User: How does this starting nanobody sit on its target, a bacterial four helix bundle protein?

Target: MHVNKLEDLIVWQEAKKLLIDVYSLTKKFPADEKYNLVKHIKECARNIPGNIAEGFGRFHYQDSARFYRIARGSLNELKSDIYCSLDLSYIDKADFENISKQVEYVGKLLNGTVRSLNKFNTNH

Starting binder: EVQLVESGGGLVQAGGSLRLSCAASGFTNKFSSMYWYRQAPGKEREWVAAISSGGWISYADSVKGRFTISRDNSKNTVYLQMNSLKPEDTAVYYCNVDILGRSFGIAEYWGQGTQVTVSS

Here is the predicted structure of the unmutated complex.
Amino acid sequence: MHVNKLEDLIVWQEAKKLLIDVYSLTKKFPADEKYNLVKHIKECARNIPGNIAEGFGRFHYQDSARFYRIARGSLNELKSDIYCSLDLSYIDKADFENISKQVEYVGKLLNGTVRSLNKFNTNH
Amino acid sequence: EVQLVESGGGLVQAGGSLRLSCAASGFTNKFSSMYWYRQAPGKEREWVAAISSGGWISYADSVKGRFTISRDNSKNTVYLQMNSLKPEDTAVYYCNVDILGRSFGIAEYWGQGTQVTVSS
């Protein structure tokens, strides 16, 4: 189904839910991570919906796909930080599983969006 | 302007229950997370529980199994059901909200707090 408004775009809505949940997750982190891991994980989470919105606003499929791929890259960085958070014992296994399900779901939506755009863009 | 008003605090015997409420006003953004914090005399404020707009719920280890957070989005209200209360739960309980703002920044707001006192 074609989406005419950014606010109706499911991947953007789910990326925003992920962003607010990442902020919640970091409330458990030690204070000395405020300008380190907490800063980085929040930046990664913020870049996902930002780049989705940028891609949605483009007229050309190639431009849109580029921004969606950047968002996917930020999602992978976020995934790495979540693993580090578990390894450092800042979050427990239940928190890890819950946030990882959201990361995976956003990833599936992004991959589907990129695949759909590639059908309409046969150059390079 | 965003306002957060806590209520439901009071004096209770150990083993008892209280239900805290935090009524939020001044925003309608569905992308928010609501939290309870507490601060005992002479101690730093500590996180107690979280509930996101998407329904993710998390608790501090010290309250797991005893406290339940919930929210009613139609009333912009978050609740904390506190069961099996212990003297060490004595604190001022604060409502806290993160709201997703413009440019994907997070705006943070705090309530004034409500006193919970648990006697032995």

Reply: Its three binding loops, CDR1 to CDR3, and part of its framework lie against the target's helices. Binder Phe31, Trp56, Leu100, Phe104 and Ile106 supply packing, serines supply hydrogen bonds, and acidic side chains pair with target Lys27. Numbering runs sequentially along each chain, with no antibody scheme. The structures and binding outcomes described here are all computed, not measured. Each variant is compared with the template, the best binder so far.

User: What happens with serine 58 to leucine and phenylalanine 104 to serine?

Reply: Computed binding goes down, and the variant has no reliable placement. In the template, binder Ser58 hydrogen-bonds to target Lys28 and Asp95, while Phe104 rests against target Trp12, Lys16, Arg46, Pro49 and Gly50. Leucine lacks the hydroxyl and serine lacks the ring, so either replacement could be responsible.

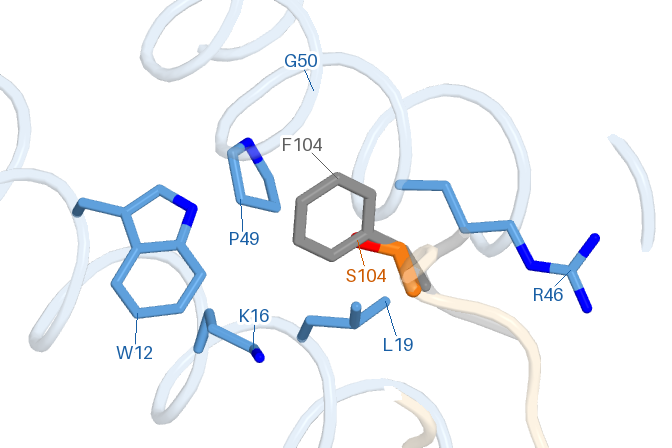
Phenylalanine 104 to serine, with the old side chain gray, the new one orange, and target residues including Trp12, Lys16 and Pro49 blue. These views use one predicted model apiece and draw its polar contacts as dashes; the discussion ignores those that don't recur across predictions.

User: And phenylalanine 104 to glutamate with isoleucine 106 to tryptophan?

Reply: That is a large predicted loss, leaving the new contacts uncertain. Glutamate brings charge to a patch the binder's ring covered, and tryptophan may be too bulky where Ile106 meets target Tyr23.

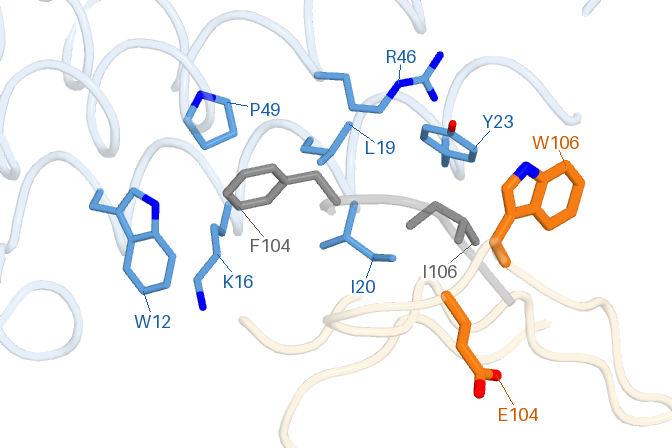
Phenylalanine 104 to glutamate and isoleucine 106 to tryptophan, overlaid on the template's pose near target Trp12, Lys16 and Tyr23.

User: What about serine 58 to asparagine with glutamate 108 to lysine?

Reply: The modelled interaction gets much weaker, with no dependable pose. Binder Glu108 forms a salt bridge with target Lys27, so lysine could turn attraction into repulsion. The longer asparagine may also disturb the hydrogen bonds to target Lys28 and Asp95.

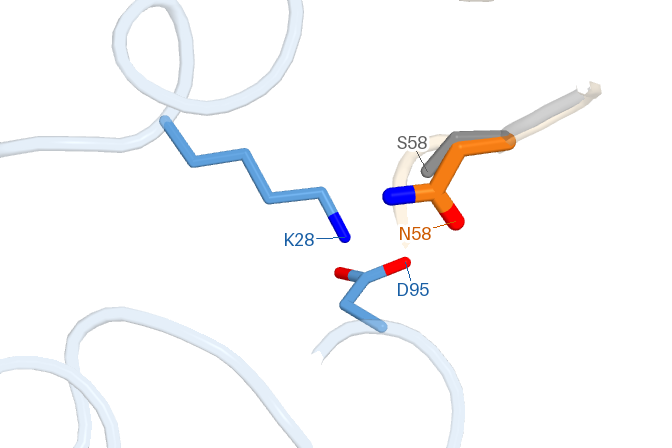
Serine 58 to asparagine, overlaid on the template's pose beside target Lys28 and Asp95.

User: What does isoleucine 106 to phenylalanine do?

Reply: It is predicted to weaken binding. The branched isoleucine lies against target Tyr23, and a rigid ring may fit less easily in this template, though the variant's placement is too uncertain to show why.

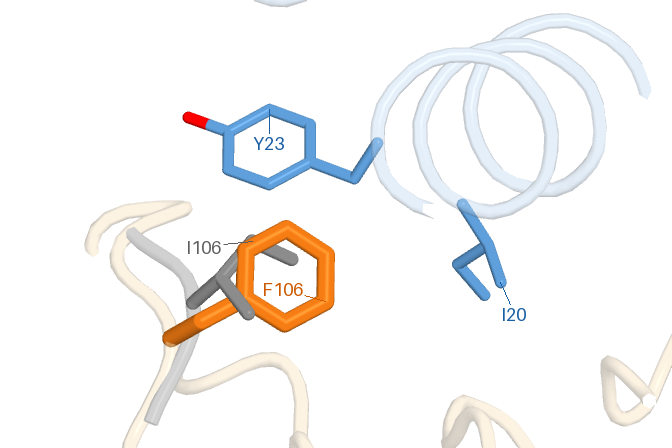
Isoleucine 106 to phenylalanine beside target Ile20 and Tyr23.

User: And phenylalanine 31 to tryptophan, in CDR1?

Reply: Computed binding stays about the same, so the template keeps Phe31. Both rings lie along target Gln13, Lys16 and Lys17. Binder Leu100 picks up contact with target Ile20, without evident benefit.

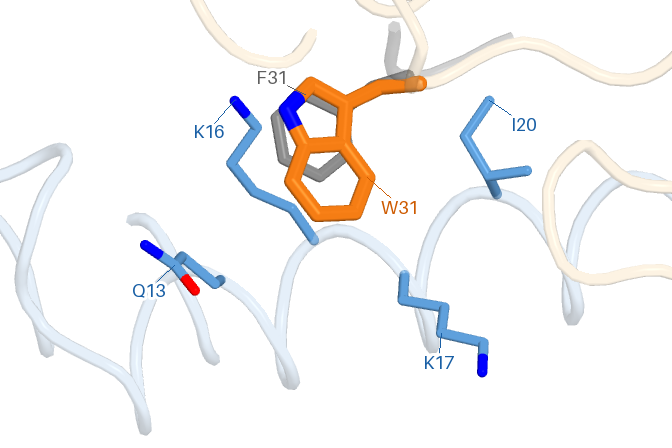
Phenylalanine 31 to tryptophan beside target Gln13, Lys16, Lys17 and Ile20.

User: How does phenylalanine 104 to glycine fare?

Reply: It is predicted to impair binding, and no clear pose emerges. Glycine removes the side chain covering the patch around target Trp12 and Pro49, and may loosen CDR3. This single replacement suggests that packing here matters.

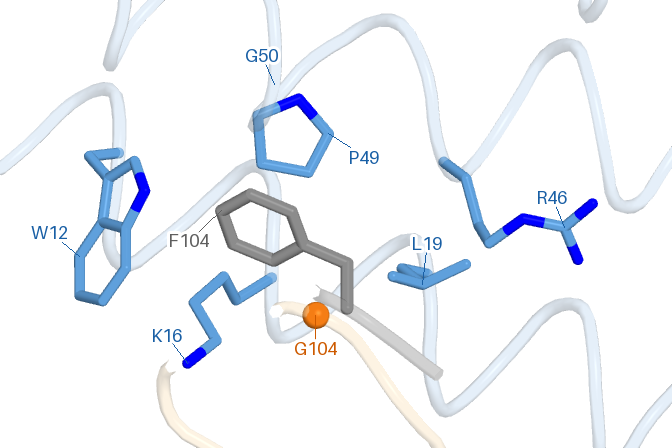
Phenylalanine 104 to glycine near target Trp12, Lys16, Arg46 and Pro49.

User: What about serine 52 to asparagine with phenylalanine 104 to glutamate?

Reply: The modelled interaction gets weaker, and its geometry is unresolved. Binder Ser52 hydrogen-bonds to target Asp21, a spacing asparagine may not match. Glutamate is also a plausible mismatch for the patch around target Pro49, but the effects cannot be separated.

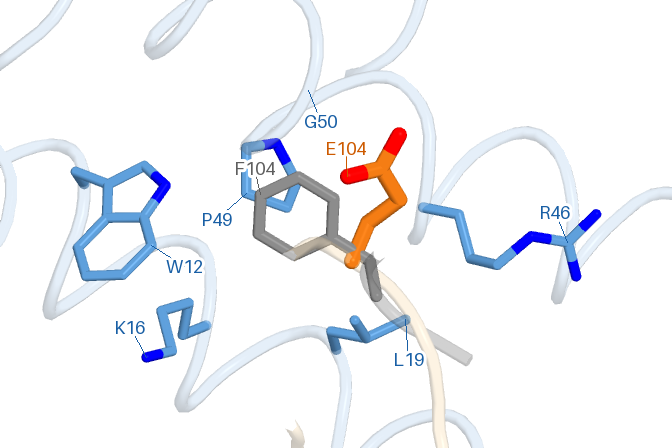
Phenylalanine 104 to glutamate near target Trp12, Lys16, Arg46 and Pro49.

User: And serine 33 to tryptophan with leucine 100 to aspartate?

Reply: Computed binding goes down sharply, with no trustworthy placement. Binder Ser33 hydrogen-bonds to target Ser24, where tryptophan probably lacks room. Binder Leu100 lies against target Lys16 and Leu19, and aspartate would trade that nonpolar packing for a charge that is costly to bury.

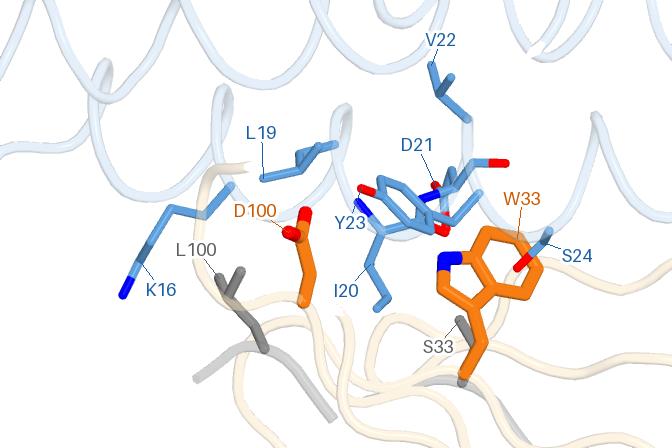
Serine 33 to tryptophan and leucine 100 to aspartate, overlaid on the template's pose near target Lys16, Leu19 and Ser24.

User: What does aspartate 98 to glycine do?

Reply: It is predicted to weaken binding greatly. Glycine cannot make Asp98's salt bridge to target Lys27, and it may also destabilize the shape of CDR3. Without a settled pose, both explanations remain open.

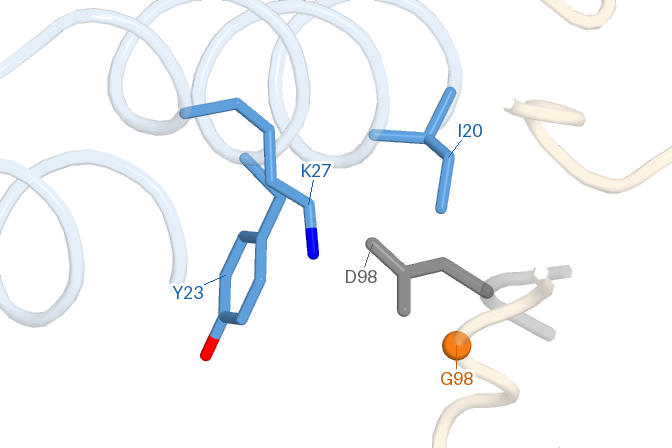
Aspartate 98 to glycine, overlaid on the template's pose near target Ile20, Tyr23 and Lys27.

User: How about serine 33 to alanine with isoleucine 106 to phenylalanine?

Reply: The pair is predicted to strengthen binding and becomes the template. Binder Ala33 gives up the hydrogen bond and only grazes target Ile20 and Ser24, while Phe106 reaches target Ile20 as well as Tyr23. Since phenylalanine alone is a predicted loss, alanine matters in this pairing, perhaps by letting the binder settle so that the ring fits.

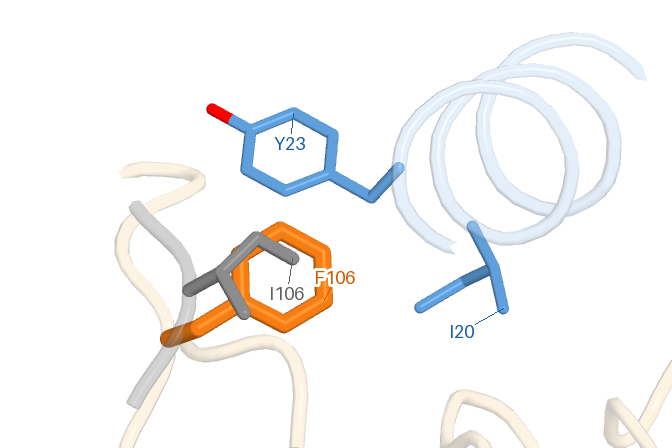
Isoleucine 106 to phenylalanine with target Ile20 and Tyr23.

User: And arginine 102 to aspartate with serine 103 to glycine?

Reply: The modelled interaction is essentially unchanged, and neither replacement is kept. Neither original CDR3 residue touches the target consistently in this template. Binder Asp102 merely brushes target Lys16, Gly103 makes no lasting contact, and Phe104 loses its packing against target Leu19.

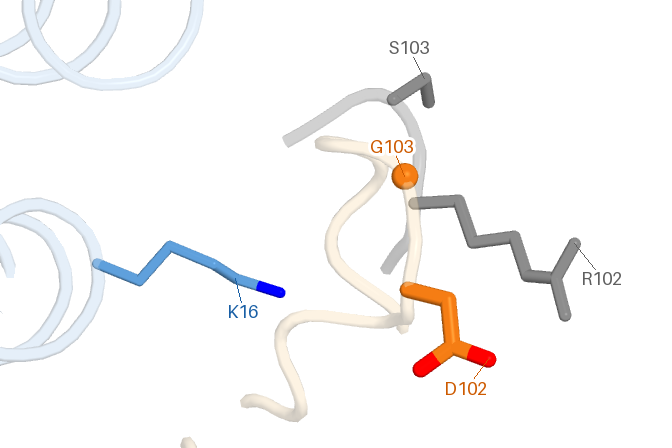
Arginine 102 to aspartate and serine 103 to glycine near target Lys16.

User: What happens with serine 58 to threonine?

Reply: Computed binding goes down steeply, and the variant cannot be placed reliably. Binder Ser58 hydrogen-bonds to target Lys28 in this template. Threonine retains a hydroxyl and adds only a methyl group, so the contacts do not explain so large an effect.

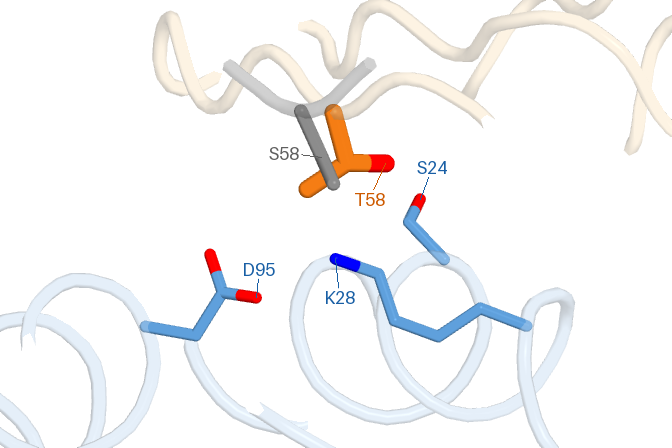
Serine 58 to threonine beside target Ser24, Lys28 and Asp95.

User: And tryptophan 56 to phenylalanine, in CDR2?

Reply: This is a predicted gain, and it is carried forward. The smaller ring still lies against target Asp21, Ser24 and Leu25, but touches Asn98 in place of Asp95. Binder Ser58 gains a hydrogen bond to target Asp95, and the backbone of binder Tyr59 gains one to target Lys28. Less bulk may let this stretch approach more closely.

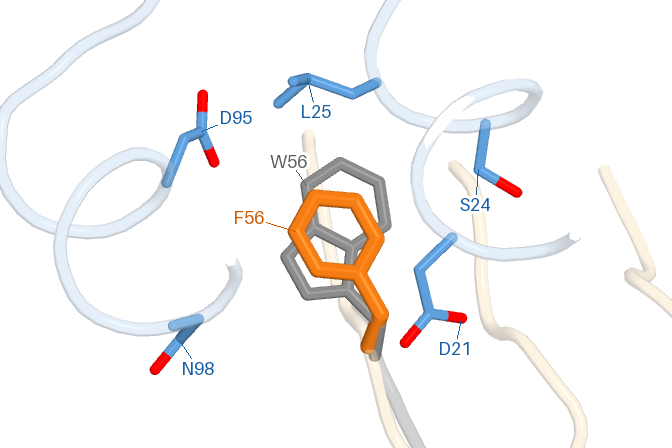
Tryptophan 56 to phenylalanine among target Asp21, Ser24, Leu25, Asp95 and Asn98.

User: What does glycine 54 to serine do?

Reply: It is predicted to improve binding, so Ser54 joins the template. Glycine makes no persistent contact, whereas serine rests against target Lys17 and hydrogen-bonds to target Asp21. A small hydrogen-bond donor appears well suited to that carboxylate.

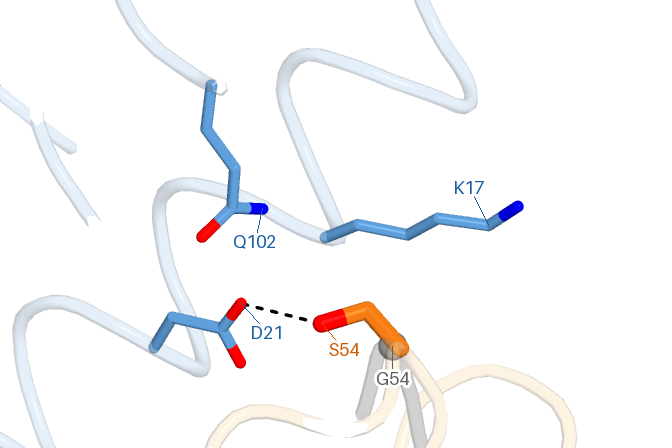
Glycine 54 to serine near target Lys17, Asp21 and Gln102.

User: What about phenylalanine 56 to serine with phenylalanine 106 to tryptophan?

Reply: Together they are predicted to impair binding severely, leaving no credible pose. Serine removes the ring spanning target Asp21, Ser24, Leu25, Asn98 and Ile99, while tryptophan may crowd target Ile20 and Tyr23. Both variants containing Trp106 fare badly, but neither isolates it.

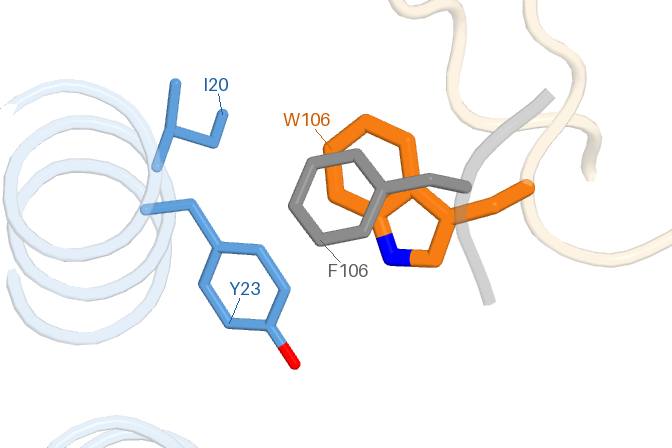
Phenylalanine 106 to tryptophan, overlaid on the template's pose beside target Ile20 and Tyr23.

User: And serine 58 to threonine with phenylalanine 104 to leucine?

Reply: Computed binding goes up, and both enter the template. Binder Thr58 hydrogen-bonds to target Lys28 and Asp95, which Ser58 by now only skims. Binder Leu104 keeps target Lys16 and Pro49 but gives up Trp12, Leu19 and Gly50, so a smaller nonpolar group seems sufficient. Threonine's earlier predicted loss comes with Trp56 nearby, and Phe56 may leave it more room. Other positions differ too, however, and neither replacement can take sole credit.

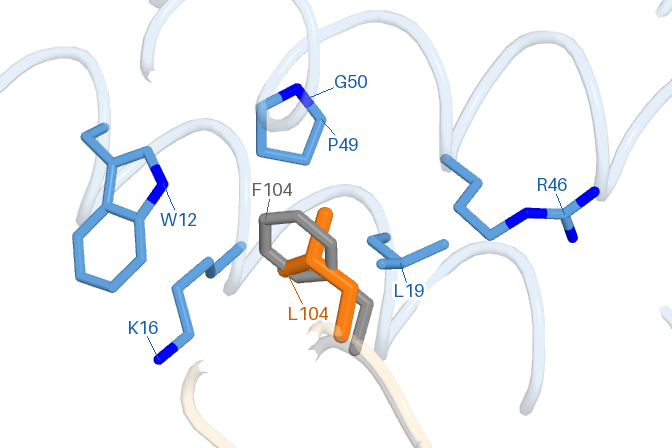
Phenylalanine 104 to leucine near target Trp12, Lys16, Leu19 and Pro49.

User: How does leucine 100 to isoleucine with phenylalanine 106 to tyrosine fare?

Reply: The modelled interaction gets weaker, so the template stands. Binder Ile100 keeps leucine's contacts with target Lys16, Leu19 and Ile20. Binder Tyr106 retains target Tyr23, but both it and binder Phe31 lose target Ile20. That lost ring packing may outweigh what appears elsewhere: binder Ala33 meets target Ile20, Asp98 forms a salt bridge with target Lys27, and Gly101's backbone hydrogen-bonds to target Lys16.

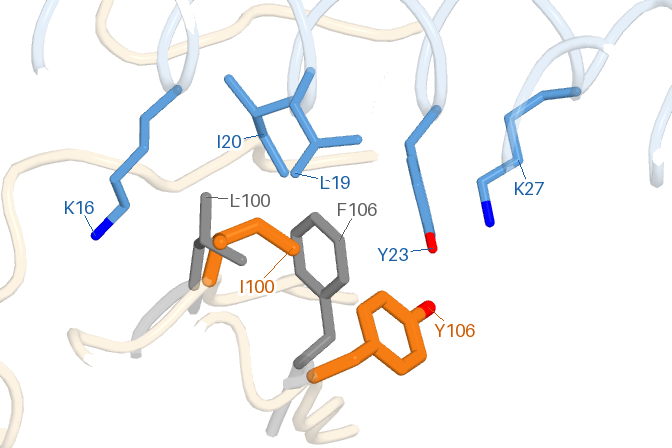
Leucine 100 to isoleucine and phenylalanine 106 to tyrosine near target Lys16, Leu19, Ile20, Tyr23 and Lys27.

User: Which design is best overall?

Reply: It is the binder carrying Ala33, Ser54, Phe56, Thr58, Leu104 and Phe106, a large predicted gain over the start with a confidently modelled interface.

Final binder: EVQLVESGGGLVQAGGSLRLSCAASGFTNKFSAMYWYRQAPGKEREWVAAISSSGFITYADSVKGRFTISRDNSKNTVYLQMNSLKPEDTAVYYCNVDILGRSLGFAEYWGQGTQVTVSS

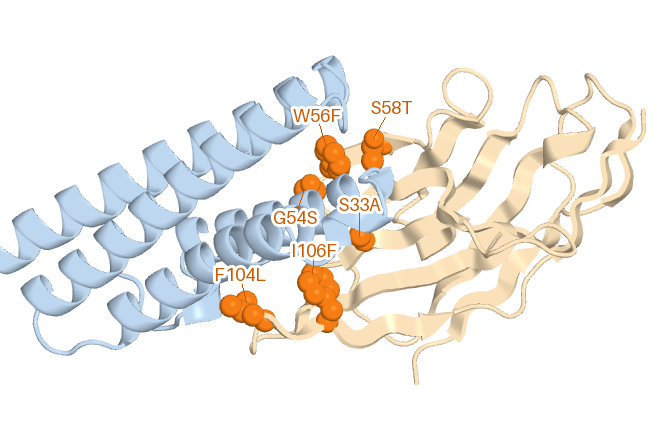
The whole final complex, with the target pale blue, the binder pale orange, and side chains that differ from the start as orange spheres.

User: What does this target want from a binder?

Reply: The predictions favor nonpolar packing along the target helix from Gln13 to Leu25. Binder Phe31, Leu100 and Phe106 gather around target Ile20, with Phe106 favored alongside the small Ala33. Binder position 56 prefers phenylalanine to tryptophan near target Leu25, and position 104 suits leucine or phenylalanine against target Lys16 and Pro49.

They also favor hydroxyl groups around that packing. Binder Ser52 and Ser54 meet target Asp21, binder Tyr35 and Tyr37 meet target Ser24 and Lys27 respectively, and binder position 58 meets target Lys28 and Asp95, with threonine suitable only in some surroundings. Binder Trp47 covers target Lys27 and Lys28, while binder Lys64 and Arg102 pair with target Asp92 and Glu7. Binder Asp98 is worth keeping, although its salt bridge is absent from the final model.

The predictions argue against glycine at binder position 98 or 104. Less directly, from paired replacements, they disfavor acidic residues at 100 or 104, serine at 56 or 104, lysine at 108, and tryptophan at 33 or 106.